# Fitting a minibinder to a bacterial IIB protein

The binder covers a mostly helical patch on the cellobiose-specific IIB component of a bacterial phosphotransferase system (PTS). Phenylalanines and methionines make much of this surface hydrophobic, with glutamine, serine and aspartate side chains among them.

Target sequence: MKILLACAGGMSTGMLVTKMKEVAKSQNLVAEIEAYGISELEEHVAGADVILLGPQMGFQKAEVAQKYPAIPIEVIDMFDYGMMNGEKVLQLALSKIQK

Starting design, a 94-residue minibinder: SPEVERAKREIREFLDRLEKRVDEFLREVERENPGDEELKGYLRAMKRLIDRIRRLLGEEISEEKAELAEDAADFIEDTLKLLKRIHEERKRNQ

Modelled complex:
């Protein structure tokens, strides 16, 4: 499965992605987890199963959904993102892929 | 660790400055666009996040958790900058 995170520029998401990968590994999930700025998203969206927007990008959810109507899109909770809760963010992604 | 305790002090000082900026911006939004509950909701969530980081810093923490606290504080600052731009855009469209 392929999970894309879209975040605002100037923000590090590397630790969140690392924590998500650690949780996926502990659950024996084969997952490609990548983070990009919104302007880079088009180059990487092929084969994506879900797009998760950083909370800062929540104001752009409708625009992204119109551009990629076949891909589920959800906004990450501010607490989960800010505290780097990889487990909760991964569960959000899985919930959108399976439904 | 003396290095972790120094980092905790610096992060606390940064959080204090950030909270003052959040409070000032909340007052600005209430004055200029009091009906913008979405923006005010973000700002209140940021205050709660600041308090959560303060609680983390009140514990004996690893270097990894100190890095998490610093990254979370940086995220708050970046978010404040974005929300100020959104507020200014919404004012122009009034």
């Amino acid at each position: 499965m392929k999970i894309l995170l879209a975040c605002a520029g100037g923000m590090s998401t590397g630790m969140l992605v690392t924590k998500m990968k650690e949780v996926a590994k502990s659950q024996n999930l084969v997952a490609e987890i990548e983070a990009y700025g919104i302007s880079e998203l088009e180059e990487h969206v092929a084969g994506a199963d879900v797009i998760l927007l950083g909370p800062q990008m929540g104001f752009q959810k409708a625009e992204v959904a119109q551009k990629y109507p076949a891909i589920p899109i959800e906004v990450i909770d501010m607490f989960d993102y800010g505290m780097m809760n990889g487990e909760k963010v991964l569960q959000l992604a899985l919930s959108k892929i399976q439904k | 660790s003396p290095e972790v305790e120094r980092a905790k002090r610096e992060i606390r000082e940064f959080l204090d400055r950030l909270e003052k900026r959040v409070d000032e911006f909340l007052r600005e939004v209430e004055r200029e666009n009091p009906g913008d509950e979405e923006l005010k909701g973000y700002l209140r969530a940021m205050k709660r996040l600041i308090d959560r980081i303060r609680r983390l810093l009140g514990e004996e923490i690893s270097e990894e958790k100190a890095e998490l606290a610093e990254d979370a504080a940086d995220f708050i600052e970046d978010t404040l900058k974005l929300l100020k731009r959104i507020h200014e855009e919404r004012k122009r469209n009034q």

All structures and binding effects described here are computed predictions, not measurements.

The starting design lays its second and third helices across target Pro55, Gln56 and Phe59 and the target stretch from Met78 to Met84. Target residues are always identified as such; all others are the binder's. Each candidate is built on and compared with the baseline, the best design so far.

## E67D

Glu67, on helix 3, makes no steady contact with the target. True or false: E67D is predicted to cost the binder some of its binding?

False; predicted binding is about the same, and the baseline stays. Asp67 makes no lasting contact either, which probably explains why shortening this acidic side chain matters little.

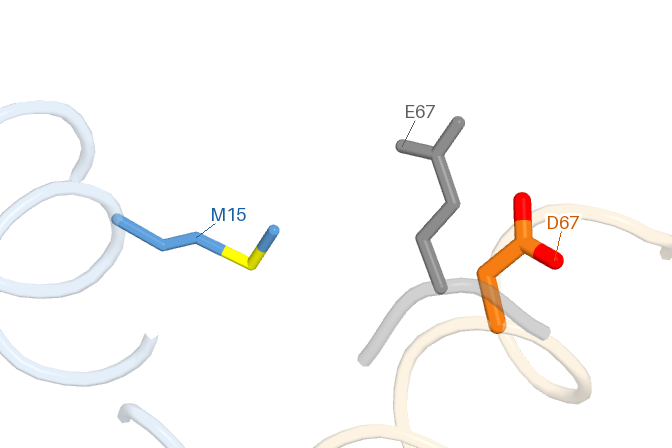
E67D near target Met15, with the old side chain in gray, the new one in orange and the target residue in blue. The close-ups each come from a single predicted structure, whose polar contacts are dashed; only those that persist from model to model count as bonds in the text.

## E64L and L68V

On helix 3, Glu64 has no steady target partner, while Leu68 rests against target Met84. What is the expected affinity change with E64L and L68V?

A decrease, so neither swap is kept. The candidate cannot be placed reliably on the target. The shorter valine may fall short of target Met84, but its effect cannot be separated from that of E64L.

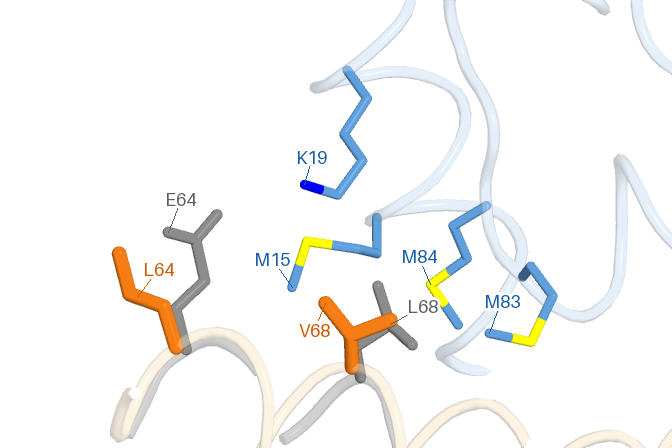
L68V and E64L, with target Met15, Lys19, Met83 and Met84.

## M46W and R52F

From helix 2, Met46 touches target Met78 and Arg52 touches target Met83. Do M46W and R52F improve complementarity at the modelled interface?

No, predicted binding worsens, and the baseline stands. No trustworthy bound arrangement emerges. Rigid aromatic rings may fit less easily than the flexible chains they replace, though either swap could be responsible.

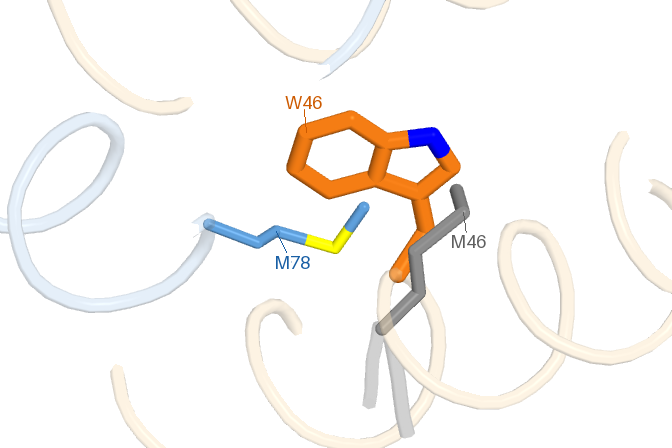
M46W beside target Met78.

## E38D

Glu38, on helix 2, lies against target Phe59. Before E38D goes on the order sheet, is it expected to hurt binding?

Yes, predicted binding suffers, so Glu38 stays. The candidate's position on the target is uncertain. Aspartate keeps the charge but is one methylene shorter, suggesting that reach toward the target's ring matters.

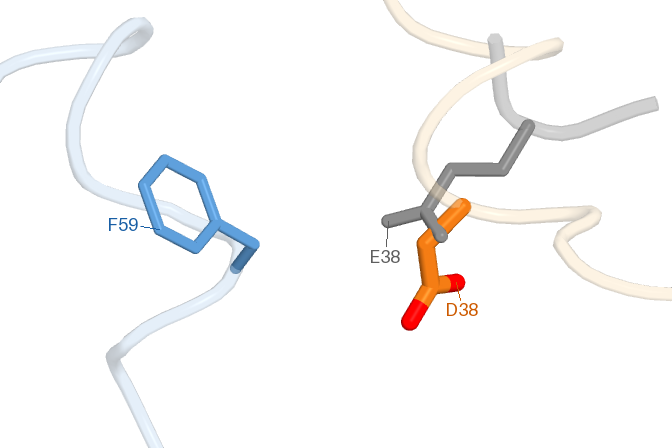
E38D beside target Phe59.

## L39I

Leu39, on helix 2, has no persistent contact with the target. Is the interaction likely to be reinforced by L39I?

Yes, it is predicted to be greatly reinforced, and this candidate becomes the baseline. Ile39 has no persistent contact either. Elsewhere, Thr79 now meets target Met78 and Leu82 meets target Phe59, while Arg90 eases away from that ring. Branching closer to the backbone may adjust how the helices sit, but the contacts do not explain so large a gain.

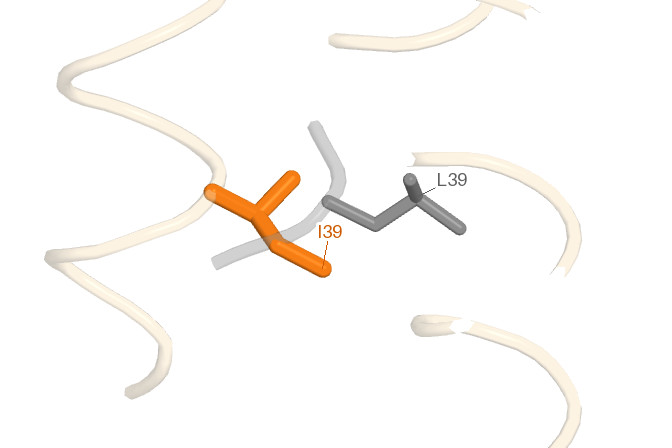
L39I, with no target residue close enough to be drawn.

## Y42F and R90D

Tyr42, on helix 2, hydrogen-bonds to the backbone of target Pro55 and nestles among target Pro55, Phe59 and Met78. Arg90, on helix 3, grazes target Phe59. Hypothetically, would Y42F and R90D make binding worse or better?

Far worse, by prediction, and both are dropped. Phe42 touches target Pro55, Gln56 and Met78 without the hydrogen bond, and Asp90 has no steady partner. Leu49 and Arg52 also lose contacts. The missing hydroxyl is a plausible cause, although this pair does not isolate it.

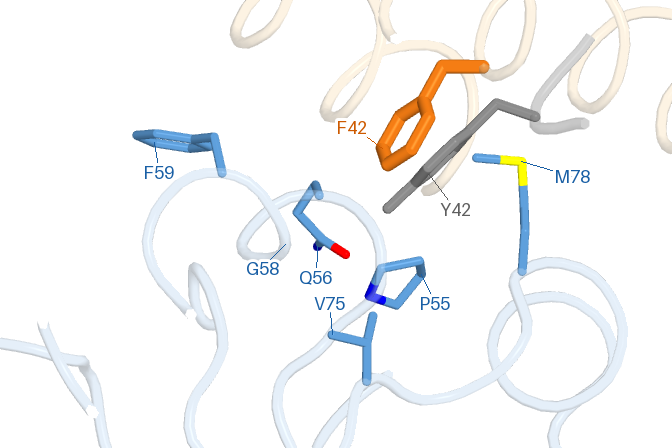
Y42F among target Pro55, Gln56, Gly58, Phe59, Val75 and Met78.

## E38K and R48N

On helix 2, Glu38 leans on target Phe59 and Arg48 on target Phe79. True or false: E38K with R48N would cost some predicted binding?

True, modelled binding declines, and the baseline holds. Lys38 still reaches target Phe59 and adds a hydrogen bond to the backbone of target Gly58. Asn48, however, loses target Phe79, and Leu49, Arg52 and Thr79 also shed contacts. These losses may outweigh the gains, but neither swap can be singled out.

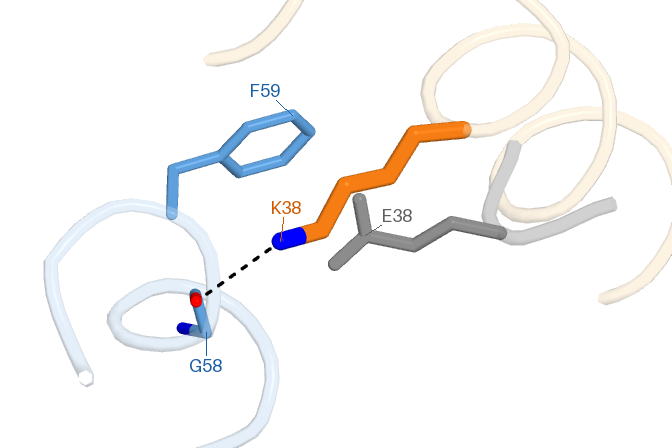
E38K with target Gly58 and Phe59.

## T79E

Thr79, on helix 3, hydrogen-bonds to target Gln56 and sits against target Gln56 and Met78. What is the expected affinity change for T79E?

A large decrease, so Thr79 stays. Glu79 still bonds to target Gln56 but leaves target Met78. Tyr42 moves its backbone hydrogen bond from target Pro55 to target Gln56 and loses target Phe59. The longer, charged side chain seems to push the interface out of register.

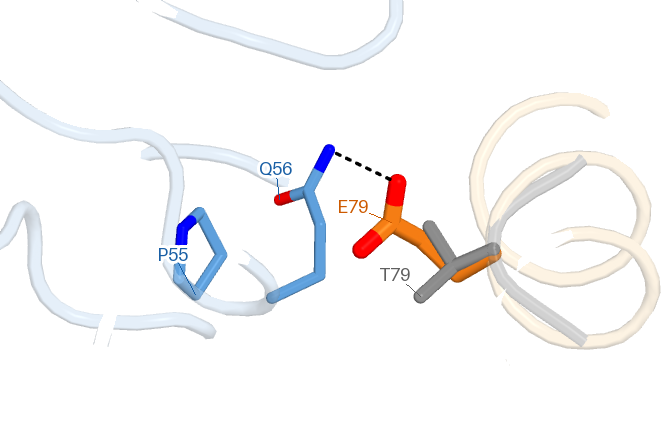
T79E with target Pro55 and Gln56, the old binder laid onto the new pose.

## Y42F

Tyr42 offers its hydroxyl to the backbone of target Pro55 and its ring to target Pro55, Phe59 and Met78. Does Y42F alone improve modelled complementarity?

No, predicted binding worsens sharply, and tyrosine is retained. Phe42 keeps the same packing partners but cannot form the hydrogen bond. Thr79 also loses its bond to target Gln56, and Leu82 leaves target Phe59. Since only the hydroxyl is removed, it appears to anchor the surrounding interface.

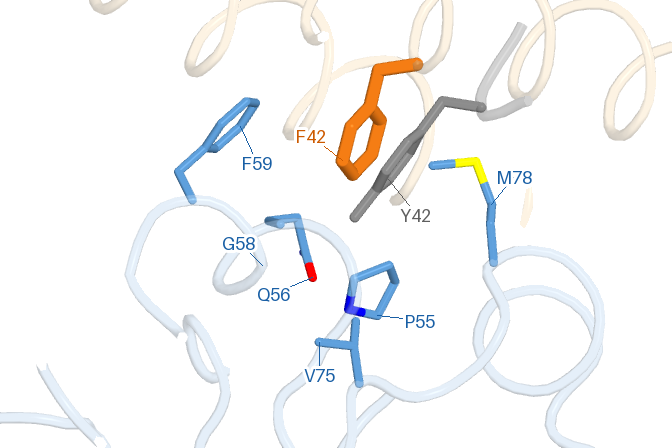
Y42F with target Pro55, Gln56, Gly58, Phe59, Val75 and Met78.

## R52E and L83R

Arg52 lies across target Phe79 and Met83, and Leu83, on helix 3, presses on target Phe59. Before ordering R52E with L83R, should we expect binding to suffer?

Yes, predicted binding suffers badly, and neither is kept. No dependable model of the complex results. Glu52 might repel target Asp77 and Asp80, while Arg83 would bring a charge into a hydrophobic contact; either could contribute.

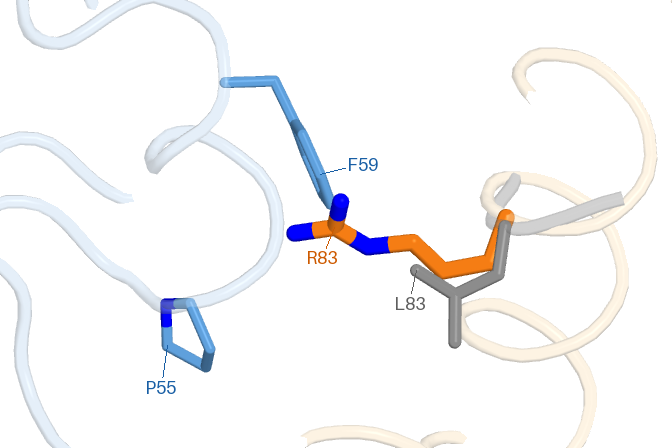
L83R with target Pro55 and Phe59, the candidate laid onto the earlier design's pose.

## L49Y

Leu49, on helix 2, fits against target Phe79, Gly82 and Met83. Is L49Y likely to reinforce the interaction?

No, it is predicted to undermine it severely, leaving the baseline unchanged. Tyr49 contacts target Met78 and Phe79 instead. Arg48 loses target Phe79, Arg52 loses target Met83, and Phe75 loses target Gly82. The ring is probably too bulky for this space.

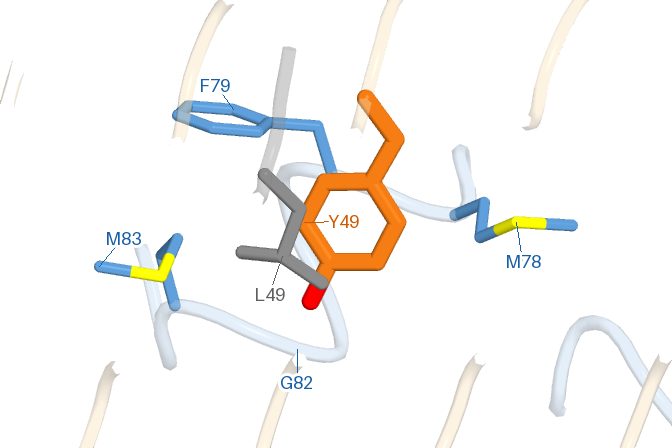
L49Y among target Met78, Phe79, Gly82 and Met83.

## R48P and D71H

Arg48 rests on target Phe79, while Asp71, on helix 3, only brushes target Met11 and Ser12. Would R48P and D71H make this binder worse or better?

Better, in the prediction, and both swaps join the baseline. His71 settles against target Met11 and Met15, and Leu68 gains target Met83, although Pro48 only skims target Phe79 and Thr79 loses packing. Histidine's ring plausibly adds useful surface, whereas proline usually strains a helix, but their separate effects are unknown.

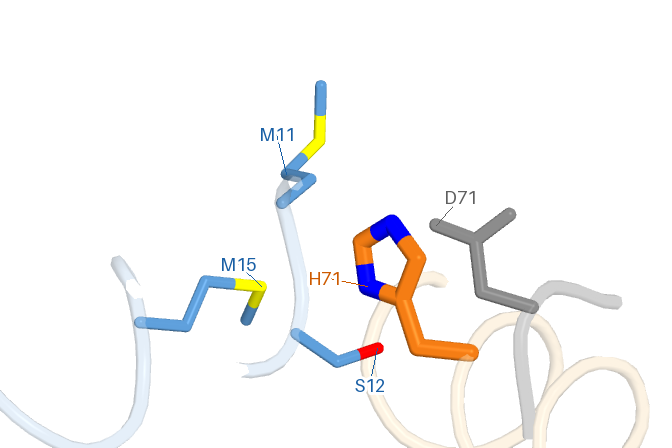
D71H with target Met11, Ser12 and Met15.

## Y42F and L83I

Tyr42 still bonds to the backbone of target Pro55, and both it and Leu83 touch target Phe59. True or false: Y42F with L83I is expected to cost binding?

True, much predicted binding is lost, and the pair is discarded. Ile83 maintains the contact with target Phe59, and Phe42 lies among target Pro55, Gln56, Phe59 and Met78. As with Y42F alone, ring packing apparently cannot replace the hydrogen bond.

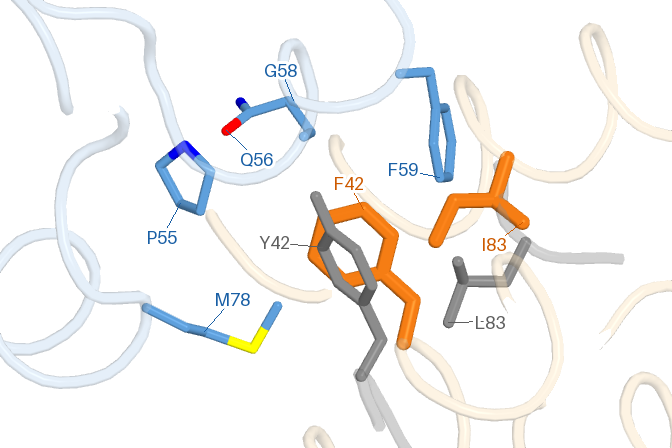
Y42F and L83I with target Pro55, Gln56, Gly58, Phe59 and Met78.

## L49A and D78S

Leu49 contacts target Phe79, Gly82 and Met83, while Asp78, on helix 3, scarcely reaches target Gln56. What affinity change is expected from L49A and D78S?

An increase, and both are carried forward. Ser78 hydrogen-bonds to target Gln56, and Ala49 just grazes target Phe79. Arg52 leaves target Met83 and forms salt bridges with target Asp77 and Asp80. Ile39 gains target Phe59, while His71 leaves target Met11. The smaller side chains may let the binder settle differently, though the credit cannot be divided between them.

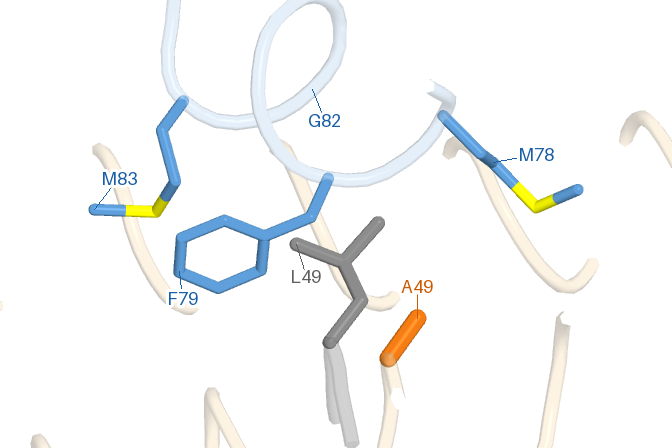
L49A among target Met78, Phe79, Gly82 and Met83.

## H71D and L82V

In this baseline, His71 hydrogen-bonds to target Ser12 and the backbone of target Gly82, and also touches target Met84. Leu82, on helix 3, lies against target Gln56. Do H71D and L82V improve the modelled fit?

No, predicted binding is far worse, so the baseline remains. Val82 keeps target Gln56, but Asp71 makes only glancing contact with target Gly82, and Leu68 loses target Met84. Losing histidine's bonds and packing seems the likelier cause, though L82V may contribute.

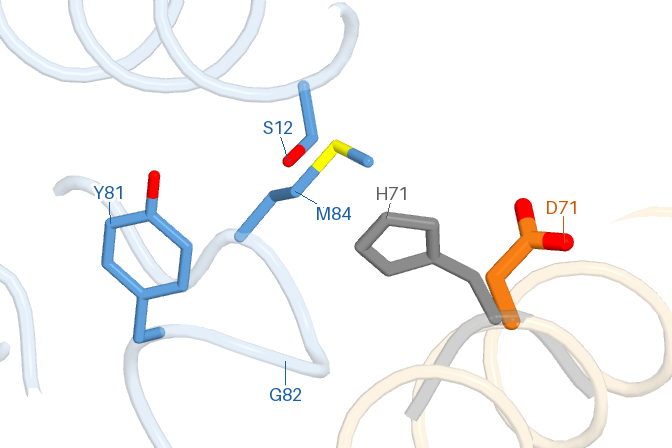
H71D with target Ser12, Tyr81, Gly82 and Met84.

## Y42F and A72I

Tyr42 holds the backbone of target Pro55, and Ala72, on helix 3, tucks against target Gly82 and Met83. Before Y42F with A72I is ordered, is it predicted to hurt binding?

Yes, heavily, and both are set aside. How this candidate would sit on the target is unresolved. Isoleucine may crowd the alanine's space, but Y42F alone already causes a large predicted loss in an earlier baseline, so A72I cannot be judged.

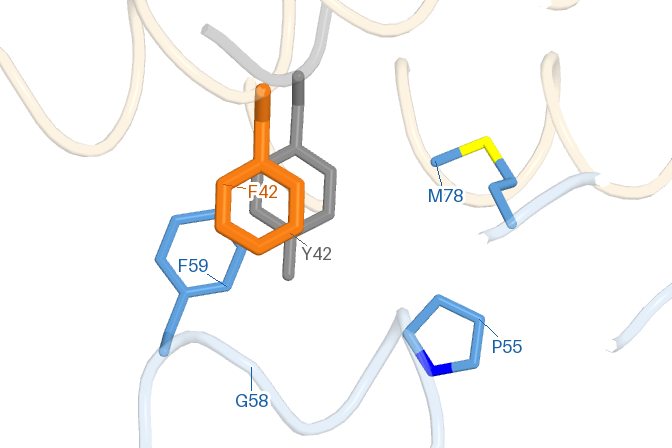
Y42F with target Pro55, Gly58, Phe59 and Met78.

## R52A

Arg52 forms salt bridges with target Asp77 and Asp80 and lies along target Phe79. Is the interaction likely to be strengthened by R52A?

No, it is predicted to weaken, so Arg52 stays. Ala52 still touches target Phe79 but cannot pair with the aspartates, which suggests that arginine's reach and positive charge are useful here.

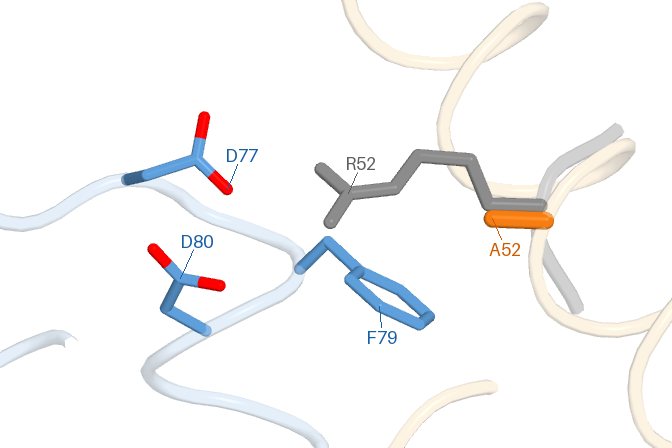
R52A with target Asp77, Phe79 and Asp80.

## A49M and T79L

Ala49 lightly brushes target Phe79, and Thr79 both touches and hydrogen-bonds to target Gln56. Hypothetically, would A49M and T79L make binding worse or better?

Far worse, as modelled, and neither is adopted. Met49 contacts target Met78 and Phe79, while Leu79 contacts target Gln56 and Met78 without a hydrogen bond. Tyr42 loses its packing against target Pro55, Met46 loses target Met78, and Arg52 loses its bridge to target Asp77. Added bulk at either position may displace better interactions, consistent with L49Y and T79E.

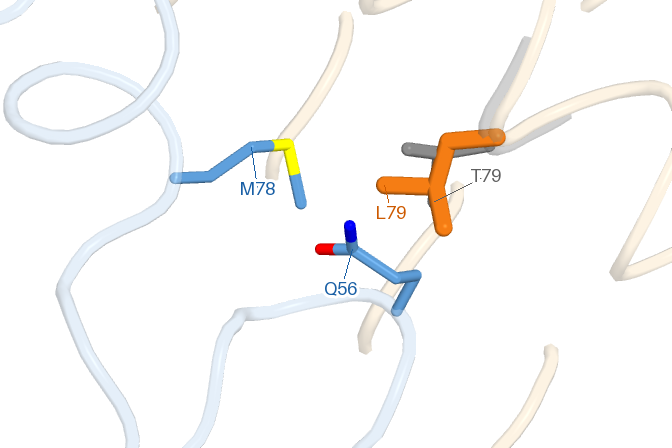
T79L with target Gln56 and Met78.

## The design with L39I, R48P, L49A, D71H and D78S

The best design overall carries these five swaps. Its interface is modelled with confidence, and it is predicted to bind far better than the start.

Final sequence: SPEVERAKREIREFLDRLEKRVDEFLREVERENPGDEEIKGYLRAMKPAIDRIRRLLGEEISEEKAELAEHAADFIESTLKLLKRIHEERKRNQ

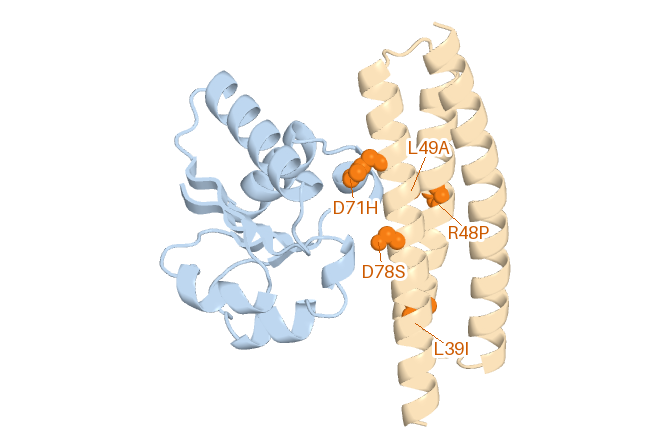
The whole final complex, with the target in pale blue, the binder in pale orange and the side chains that differ from the start as orange spheres.

## What this target wants from a binder

The predictions favor a hydrophobic face held in register by well-placed polar groups. Ile39, Leu83 and Ile86 gather around target Phe59, joined by the long chains of Glu38 and Arg90. Met46 and Ile76 cover target Met78, Leu68 meets target Met83 and Met84, and Phe75 spans the middle of the site.

The clearest preference is for tyrosine at binder position 42, bonded to the backbone of target Pro55. Single swaps also favor isoleucine over leucine at 39, glutamate over aspartate at 38, a compact threonine at 79 for target Gln56, and arginine at 52 for target Asp77 and Asp80. Paired swaps lend less direct support to alanine at 49, serine at 78, and histidine at 71 facing target Ser12 and Gly82. Pro48 has no demonstrated benefit of its own.

The predictions argue against removing the Tyr42 hydroxyl, giving up the positive charge at binder position 52, or placing large side chains at 49 and 79, where added bulk appears to disturb the interactions around it.